Target, 2-amino-4-hydroxy-6-hydroxymethyldihydropteridine diphosphokinase from the Terrabacteria group: MTVAYLGLGSNLGRRDRNLSAARRRLRQRGARILRQSRVIETEPWGVLDQPRFLNQVVEVEWPGSPRTLLAAAKSVEREGGRKPTRRWGPRVIDVDILLFGNERISEPDLVIPHPRLAERQFVLDGLEELGAGDAIAPGPR

Starting antibody Fv: VH: QVQLVQSGAEVKKPGSSVKVSCKASGYTFTYYTINWVRQAPGQGLEWMGEIDFEEGEAYYNEKFKAKATITADKSTSTAYMELSSLRSEDTAVYYCARLNEFGFSRLDYWGQGTTVTVSS VL: DIQMTQSPSSLSASVGDRVTITCRASQDIANNLNWYQQKPGKAPKLLIYYADTLQSGVPSRFSGSGSGTDFTFTISSLQPEDIATYFCQQSDDDPFTFGGGTKVEIK

The predicted pose of the binder on its target:
Amino acid sequence: MTVAYLGLGSNLGRRDRNLSAARRRLRQRGARILRQSRVIETEPWGVLDQPRFLNQVVEVEWPGSPRTLLAAAKSVEREGGRKPTRRWGPRVIDVDILLFGNERISEPDLVIPHPRLAERQFVLDGLEELGAGDAIAPGPR
Amino acid sequence: QVQLVQSGAEVKKPGSSVKVSCKASGYTFTYYTINWVRQAPGQGLEWMGEIDFEEGEAYYNEKFKAKATITADKSTSTAYMELSSLRSEDTAVYYCARLNEFGFSRLDYWGQGTTVTVSS
Amino acid sequence: DIQMTQSPSSLSASVGDRVTITCRASQDIANNLNWYQQKPGKAPKLLIYYADTLQSGVPSRFSGSGSGTDFTFTISSLQPEDIATYFCQQSDDDPFTFGGGTKVEIK
């Protein structure tokens, strides 16, 4: 079991329930939700003429590898009804891997720590709230 | 100050309907939903459903989907719940409450309750 | 639906006593549990959210603990104004569900 941190976001439909459904669907795939950060409202990224997001960070225990967690995250997004949109468009649910233990991975479709980890205030505040603030050092490019 | 003010008590005959109102004030309505919770005499609390003021879209506990119709009027900041085909077991106090989705989900402010009595 | 089992259903205690109420969820809800106080003839009032976070303006004699499936609500020193029924409520999944309540009386 490895402790990982996921970023959750929703700006379409019942945003709070989309976050809770994502947590449930992660549990169904083998995650144990340890803690969650406060849910906050954030401005949309890119296209500002769209609904605001609800965001949170969740701390999970995961029994598999980072690659298997990525597969679970994408599966949760698909089950949540993520629709094809323009980049930065509305999302029923978005699930990002922020951290996976002390792993550092730089692969085309999997970068850990998350490449935008220090650029999003909800991520910074959420990781600090969950006791993972030490991971918010200025990272390698 | 956040306030939720509900309409007054109702006494109804079986087979009729009733519409309870919940007027919200003191906060930005588009950031929160209004939720309805029922309490039958001497019983616990049951969540019935919710509505947001922006989209006007209601969501229901499946148990109450055929009984309740939840609506909202954004211009008056008022939510409504209509109960149809009333029966004696619909006798209860009906509360509206604000769902705070910021931080951790919780019903942080409640209306005073509306007693609906269905007498045969 | 997530079932919330609360115990005891009622209790009597003296002023100054420590009161403990338990709540069990039918599945893991992490910390997504709230506690409400309902005084006779009044609406419920939020006391504690996210298992252990005290709502603003709530006296510090109230506390909560637990995670997963087992949760505890505590009044450290019972006061006369604490006569009420206390409810737990899970906020983890749709629909929200409440425990059956615990009626607290002063003997």

The site combines an arginine-rich loop and helix (R14 to R27) with strand and loop residues from Q36 to E41, plus L54. Acidic binder residues face the arginines, while CDR-H3 lies along Q36 to E41. H: and L: mark the binder's heavy and light chains, and unprefixed residues are the target's. Numbering is sequential along each chain.

All structures here are modeled and all binding outcomes are predictions from them, not measurements. Each mutant is compared with the parent, the best design up to that point.

The first mutant is N to E at position L:32, where the asparagine hydrogen-bonds to Q36. The model suggests that this leaves affinity about where it was, so the parent stays. The glutamate keeps the Q36 bond and adds a salt bridge to R23, and L:D28 engages R27. These contacts do not explain the lack of gain.

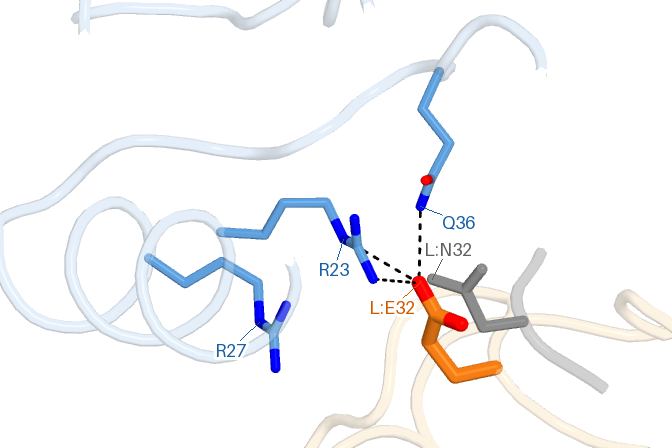
N to E at L:32 with R23, R27 and Q36, showing the old side chain in gray, the new one in orange and target residues in blue. Dashes in these pictures mark polar contacts in a single prediction; the description keeps to bonds found in a majority of the models.

The same Q36-bonded asparagine is changed again, N to D at position L:32. This is predicted to help binding greatly, and the mutant becomes the parent. Aspartate makes the same R23 and Q36 contacts as glutamate, and L:D28 again engages R27, but now H:E101 also pairs with R15. The shorter acid probably holds R23 at a spacing that suits the rest of the interface.

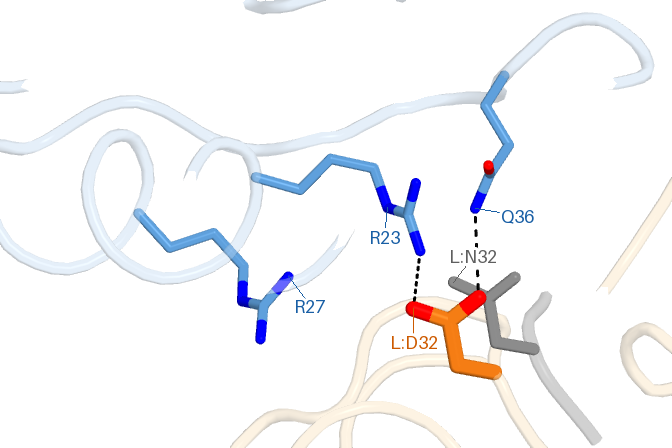
N to D at L:32, with R23, R27 and Q36.

Y replaces D at position L:94, where the aspartate forms salt bridges with R14 and R17. Judged against the parent, the edit greatly diminishes predicted binding and is dropped. Tyrosine lies against both arginines and hydrogen-bonds to R17, but the binder docks differently. The negative charge likely anchors the parent's pose.

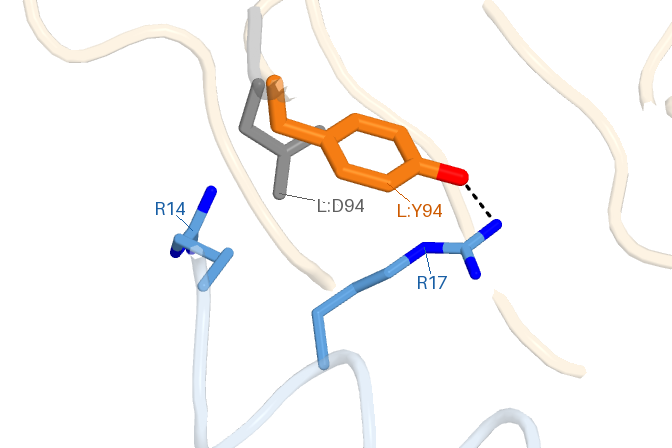
D to Y at L:94, with R14 and R17 and the old binder laid onto the new pose.

Next come Y to F at position H:59, which rests against R14, and E to D at H:101, which bridges to R15 and contacts D16 and L54. In this mutant, modeled binding is weaker than in the parent, which stays. H:F59 still touches R14. H:D101 loses R15 and L54 yet remains beside the like-charged D16, a plausible cost, though neither edit is tested alone.

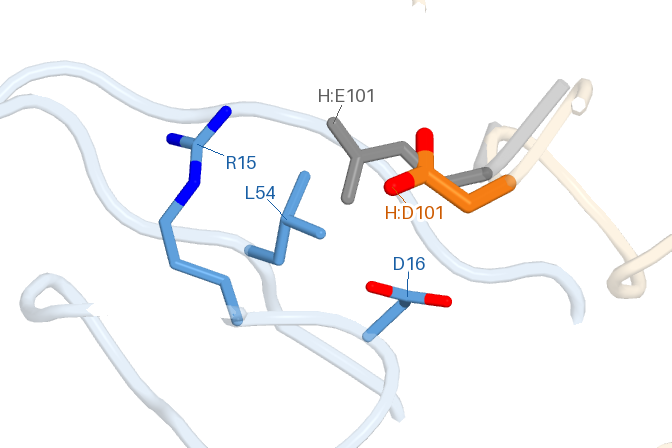
E to D at H:101, with R15, D16 and L54.

E to D at position H:101 returns with F to L at H:53 and F to L at H:102. H:E101 pairs with R15, H:F53 has no stable target contact, and H:F102 sits against E41 and L54. The set is predicted to be roughly neutral for binding and is not kept. R15 is lost again, H:L53 stays unengaged, and H:L102 moves to I40. That hydrophobic contact may offset the lost salt bridge.

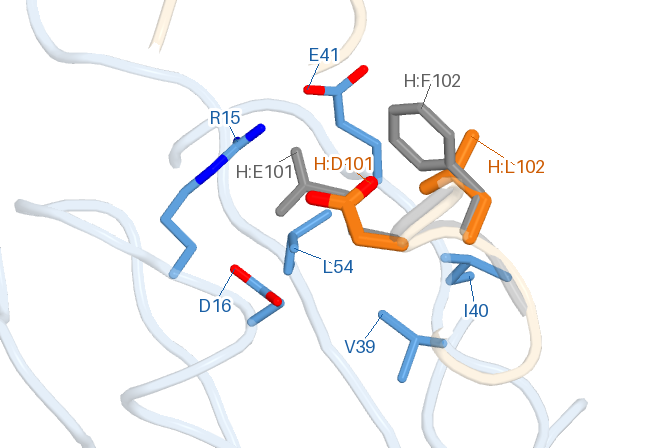
E to D at H:101 and F to L at H:102, with R15, D16, I40, E41 and L54.

Another mutant combines E to D at position H:101, the R15 partner, with F to I at H:102, the ring against E41 and L54. The model leaves affinity about unchanged, and the parent stays. H:D101 again misses R15, and isoleucine only grazes V39 to E41 and L54. The contacts do not explain the tie, but the ring at H:102 appears dispensable.

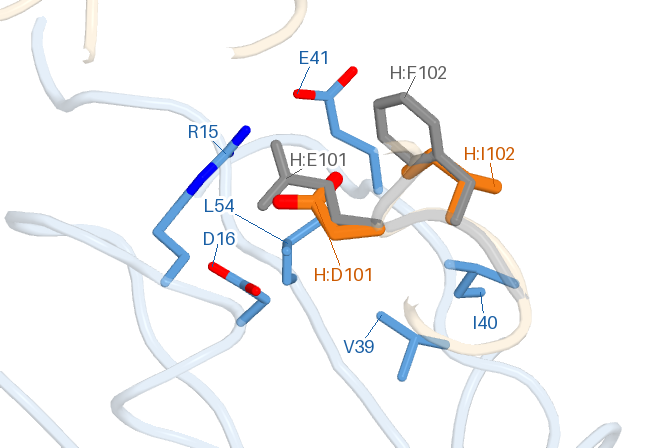
E to D at H:101 and F to I at H:102, with R15, D16, V39 to E41 and L54.

The next edit is D to E at position L:92, which bridges to R27 and makes backbone hydrogen bonds to S20 and R24. In the model it hurts binding badly, and it is dropped. Glutamate bridges to both R24 and R27, but the backbone bond to R24 goes, as does the one from L:D28 to R27. The longer side chain probably disturbs a close fit against the helix.

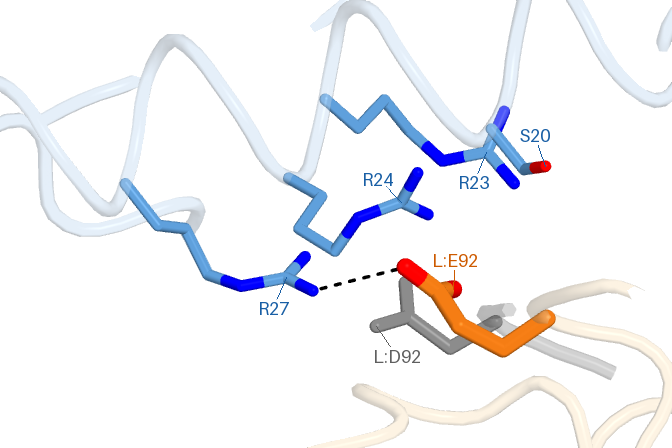
D to E at L:92, with S20, R23, R24 and R27.

D to L at position L:94, the partner of R14 and R17, comes with F to Y at L:96, which lies against R17. Compared with the parent, the pair diminishes predicted binding and is not kept. Leucine contacts both arginines, tyrosine hardly reaches R17, and the binder takes another pose. This agrees with a need for charge at L:94, although L:Y96 may contribute.

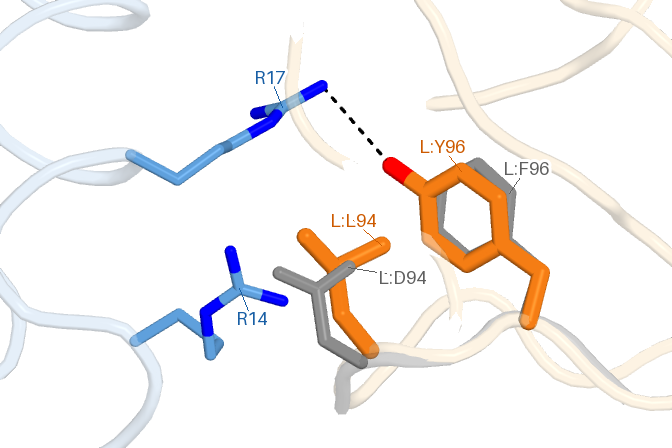
D to L at L:94 and F to Y at L:96, with R14 and R17 and the old binder laid onto the new pose.

One mutant joins N to W at position H:35, D to Q at L:28 and A to K at L:30. H:N35 brushes R17, L:D28 holds R27, and L:A30 lightly touches R27 and I33. Modeled binding is far weaker, so the parent stays. The binder docks differently, with H:W35 still only brushing R17, L:Q28 unengaged and L:K30 beside the like-charged K83. Removing an acid and adding a base near R27 likely works against the original pose.

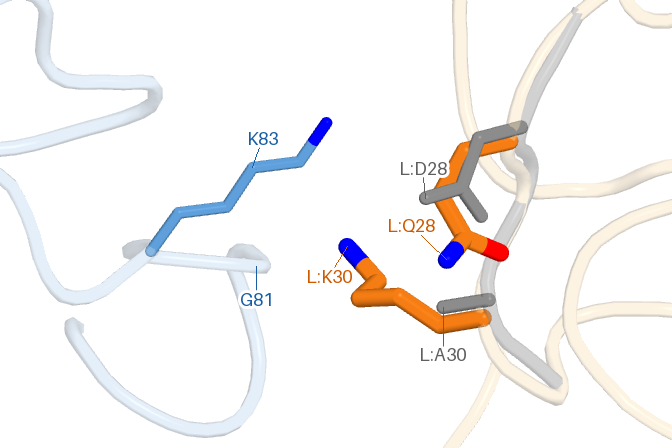
A to K at L:30 and D to Q at L:28, with G81 and K83 and the old binder laid onto the new pose.

The next set is F to Y at position H:104, D to E at L:32 and D to Q at L:93. The phenylalanine covers Q36 to R38, L:D32 holds R23 and Q36, and L:D93 bridges to R24. The set is predicted to be strongly detrimental and is dropped. The pose shifts: H:Y104 keeps only Q36, bonding to its backbone, L:Q93 merely rests on R24, and H:E101 loses R15. L:E32 keeps its partners, but its earlier showing against aspartate suggests it bears part of the cost.

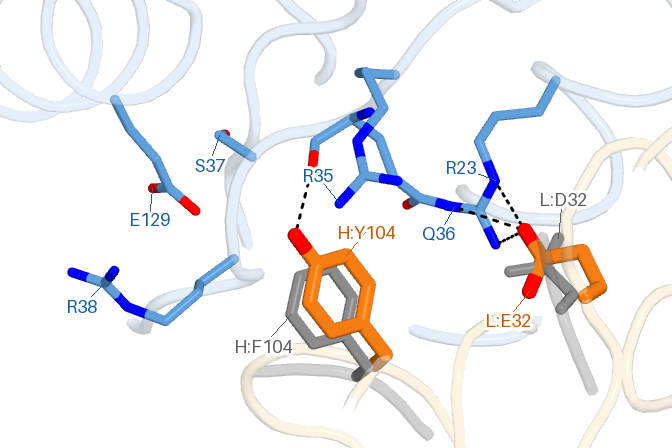
F to Y at H:104 and D to E at L:32, with R23, R35 to R38 and E129.

G to I at position H:103 alters the residue whose backbone hydrogen-bonds to the backbone of V39. The model suggests much lower affinity, and the parent stays. The bond survives and isoleucine contacts R38, but the pose shifts. There is probably too little room for a bulky side chain this close to the target's main chain.

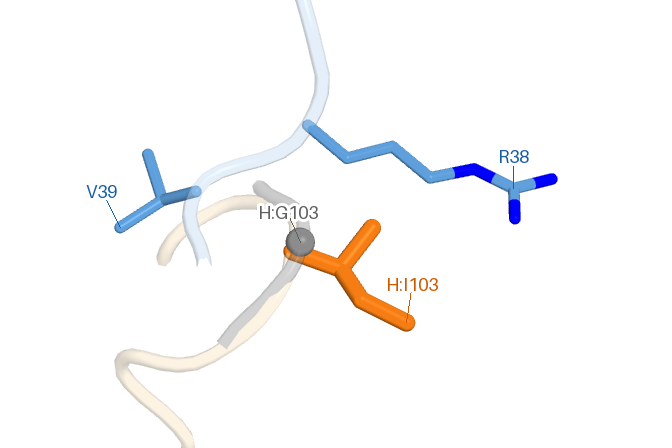
G to I at H:103, with R38 and V39.

Y to I at position H:59, D to R at L:32 and Y to M at L:50 are made together. H:Y59 rests on R14, L:D32 holds R23 and Q36, and L:Y50 lies on Q36 and bonds to its backbone. The combination is predicted to hurt binding severely and is dropped. In a different pose, L:R32 pairs with D16 and bonds to Q36 and Q56 but sits near R23, while the other new residues make only glancing contact. Charge repulsion and the lost rings are both plausible causes.

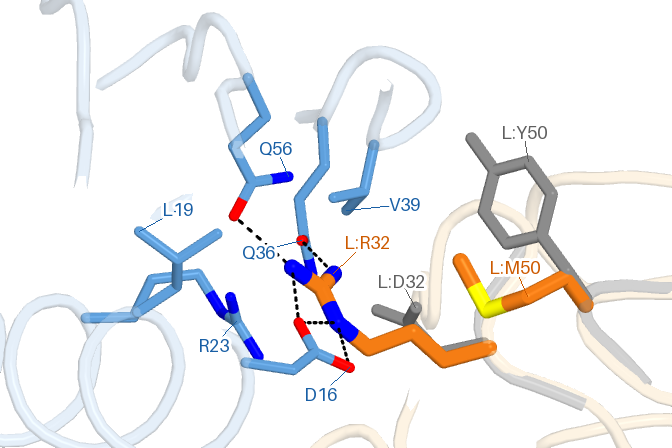
D to R at L:32 and Y to M at L:50, with D16, R23, Q36, V39 and Q56 and the old binder laid onto the new pose.

Y to R at position H:31, which just brushes R52, is paired with D to N at L:93, which bridges to R24. Judged against the parent, the pair improves predicted binding, and both edits carry forward. H:R31 forms a salt bridge with E41 despite the nearby R52, L:N93 hydrogen-bonds to R24, and L:A30 settles against R27. Asparagine apparently serves R24 without a charge, though the gain cannot be assigned to either edit.

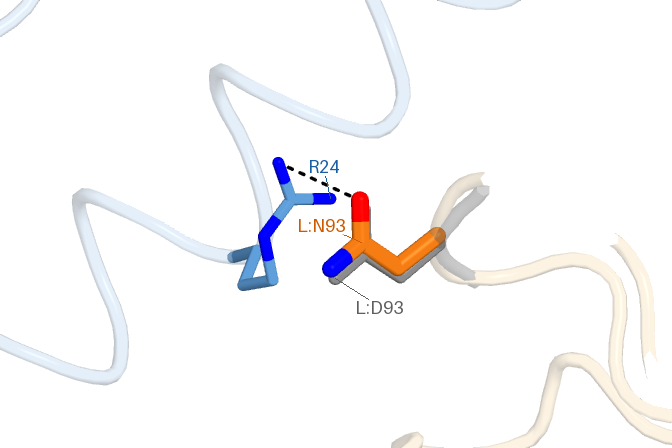
D to N at L:93, with R24.

Next are F to S at position H:29, N to E at H:100 and F to L at H:102. The first two have no stable target contact, and H:F102 sits against E41 and L54. Modeled binding is stronger, and this mutant becomes the parent. H:L102 contacts I40 and E41, while H:S29 and H:E100 stay unengaged. Leucine may fit well at I40, and the added acid may complement the basic site from a distance, but the contacts do not settle it.

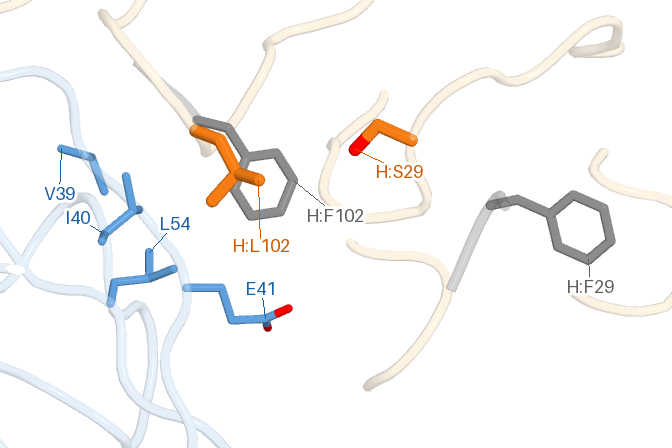
F to L at H:102 and F to S at H:29, with V39 to E41 and L54.

F to N at position H:104, which covers Q36 to R38, accompanies T to Y at L:53, which grazes R35. The pair is predicted to be highly detrimental and is not kept. H:N104 bonds to the V39 backbone, and L:Y53 reaches Q36, R38 and E129. However, H:G103 loses its bond to V39 and L:Y50 its bond to Q36. The new polar contacts seem a poor trade for those bonds and the phenyl ring.

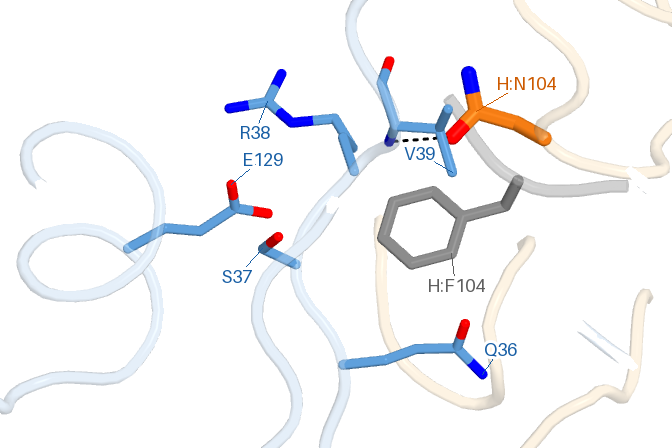
F to N at H:104, with Q36 to V39 and E129.

G to S at position H:103, the backbone partner of V39, comes with D to A at L:92, which holds R24 and R27. The model suggests far lower affinity, so the parent stays. Serine keeps the V39 bond. Alanine makes little contact, L:D28 and L:A30 lose contacts with R27, and L:N93 loses its bond to R24. L:D92 likely organizes this cluster, though serine may also cost something.

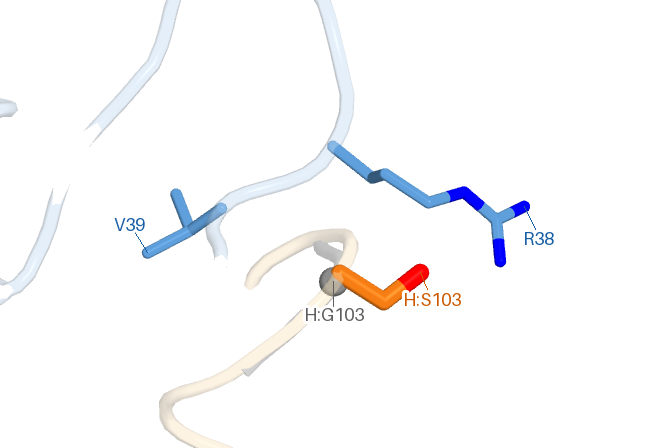
G to S at H:103, with R38 and V39.

L to R at position H:102, which contacts I40 and E41, is combined with N to V at L:31, which skims I33 to R35. The pair is predicted to hurt binding greatly and is dropped. Arginine touches E41 without forming a salt bridge and gives up I40, valine only brushes Q36, and H:F104 loses Q36. An unpaired positive charge probably suits this basic site poorly, but the two edits are not separated.

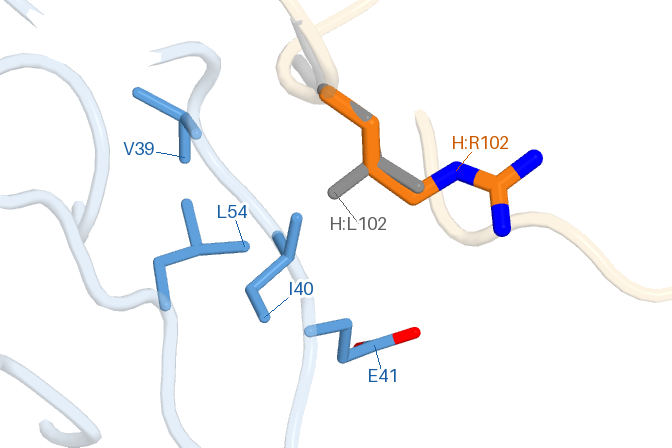
L to R at H:102, with V39 to E41 and L54.

The best design carries H:S29, H:R31, H:E100, H:L102, L:D32 and L:N93. It is predicted to bind far better than the start, with a confidently modeled interface.

Final sequence: VH: QVQLVQSGAEVKKPGSSVKVSCKASGYTSTRYTINWVRQAPGQGLEWMGEIDFEEGEAYYNEKFKAKATITADKSTSTAYMELSSLRSEDTAVYYCARLEELGFSRLDYWGQGTTVTVSS VL: DIQMTQSPSSLSASVGDRVTITCRASQDIANDLNWYQQKPGKAPKLLIYYADTLQSGVPSRFSGSGSGTDFTFTISSLQPEDIATYFCQQSDNDPFTFGGGTKVEIK

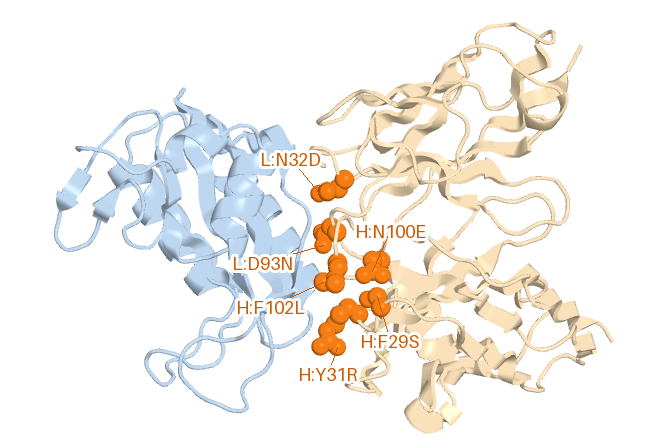
The final complex, with the target in pale blue, the binder in pale orange and side chains that differ from the start as orange spheres.

Against this target, the predictions favor well-placed acids facing the arginines: L:D32 at R23, L:D92 and L:D28 at R27, and L:D94 with H:E50 at R14 and R17. Length matters as well as charge, since aspartate is clearly preferred to glutamate at L:32 and L:92. H:E101 reaches R15 where aspartate does not, though losing that contact is tolerated in some combinations. A neutral asparagine at L:93 is enough for R24.

Along Q36 to E41, the models favor glycine at H:103 for the backbone bond to V39, rings at H:104 and L:50, and a hydrophobic residue such as leucine at H:102. They disfavor bulk at H:103 and uncharged residues at L:92 or L:94. Added positive charge is best avoided at L:30, L:32 and H:102, although those edits appear only in combinations and H:R31 is accommodated. New contacts that displace the pose or its backbone hydrogen bonds are not expected to pay off.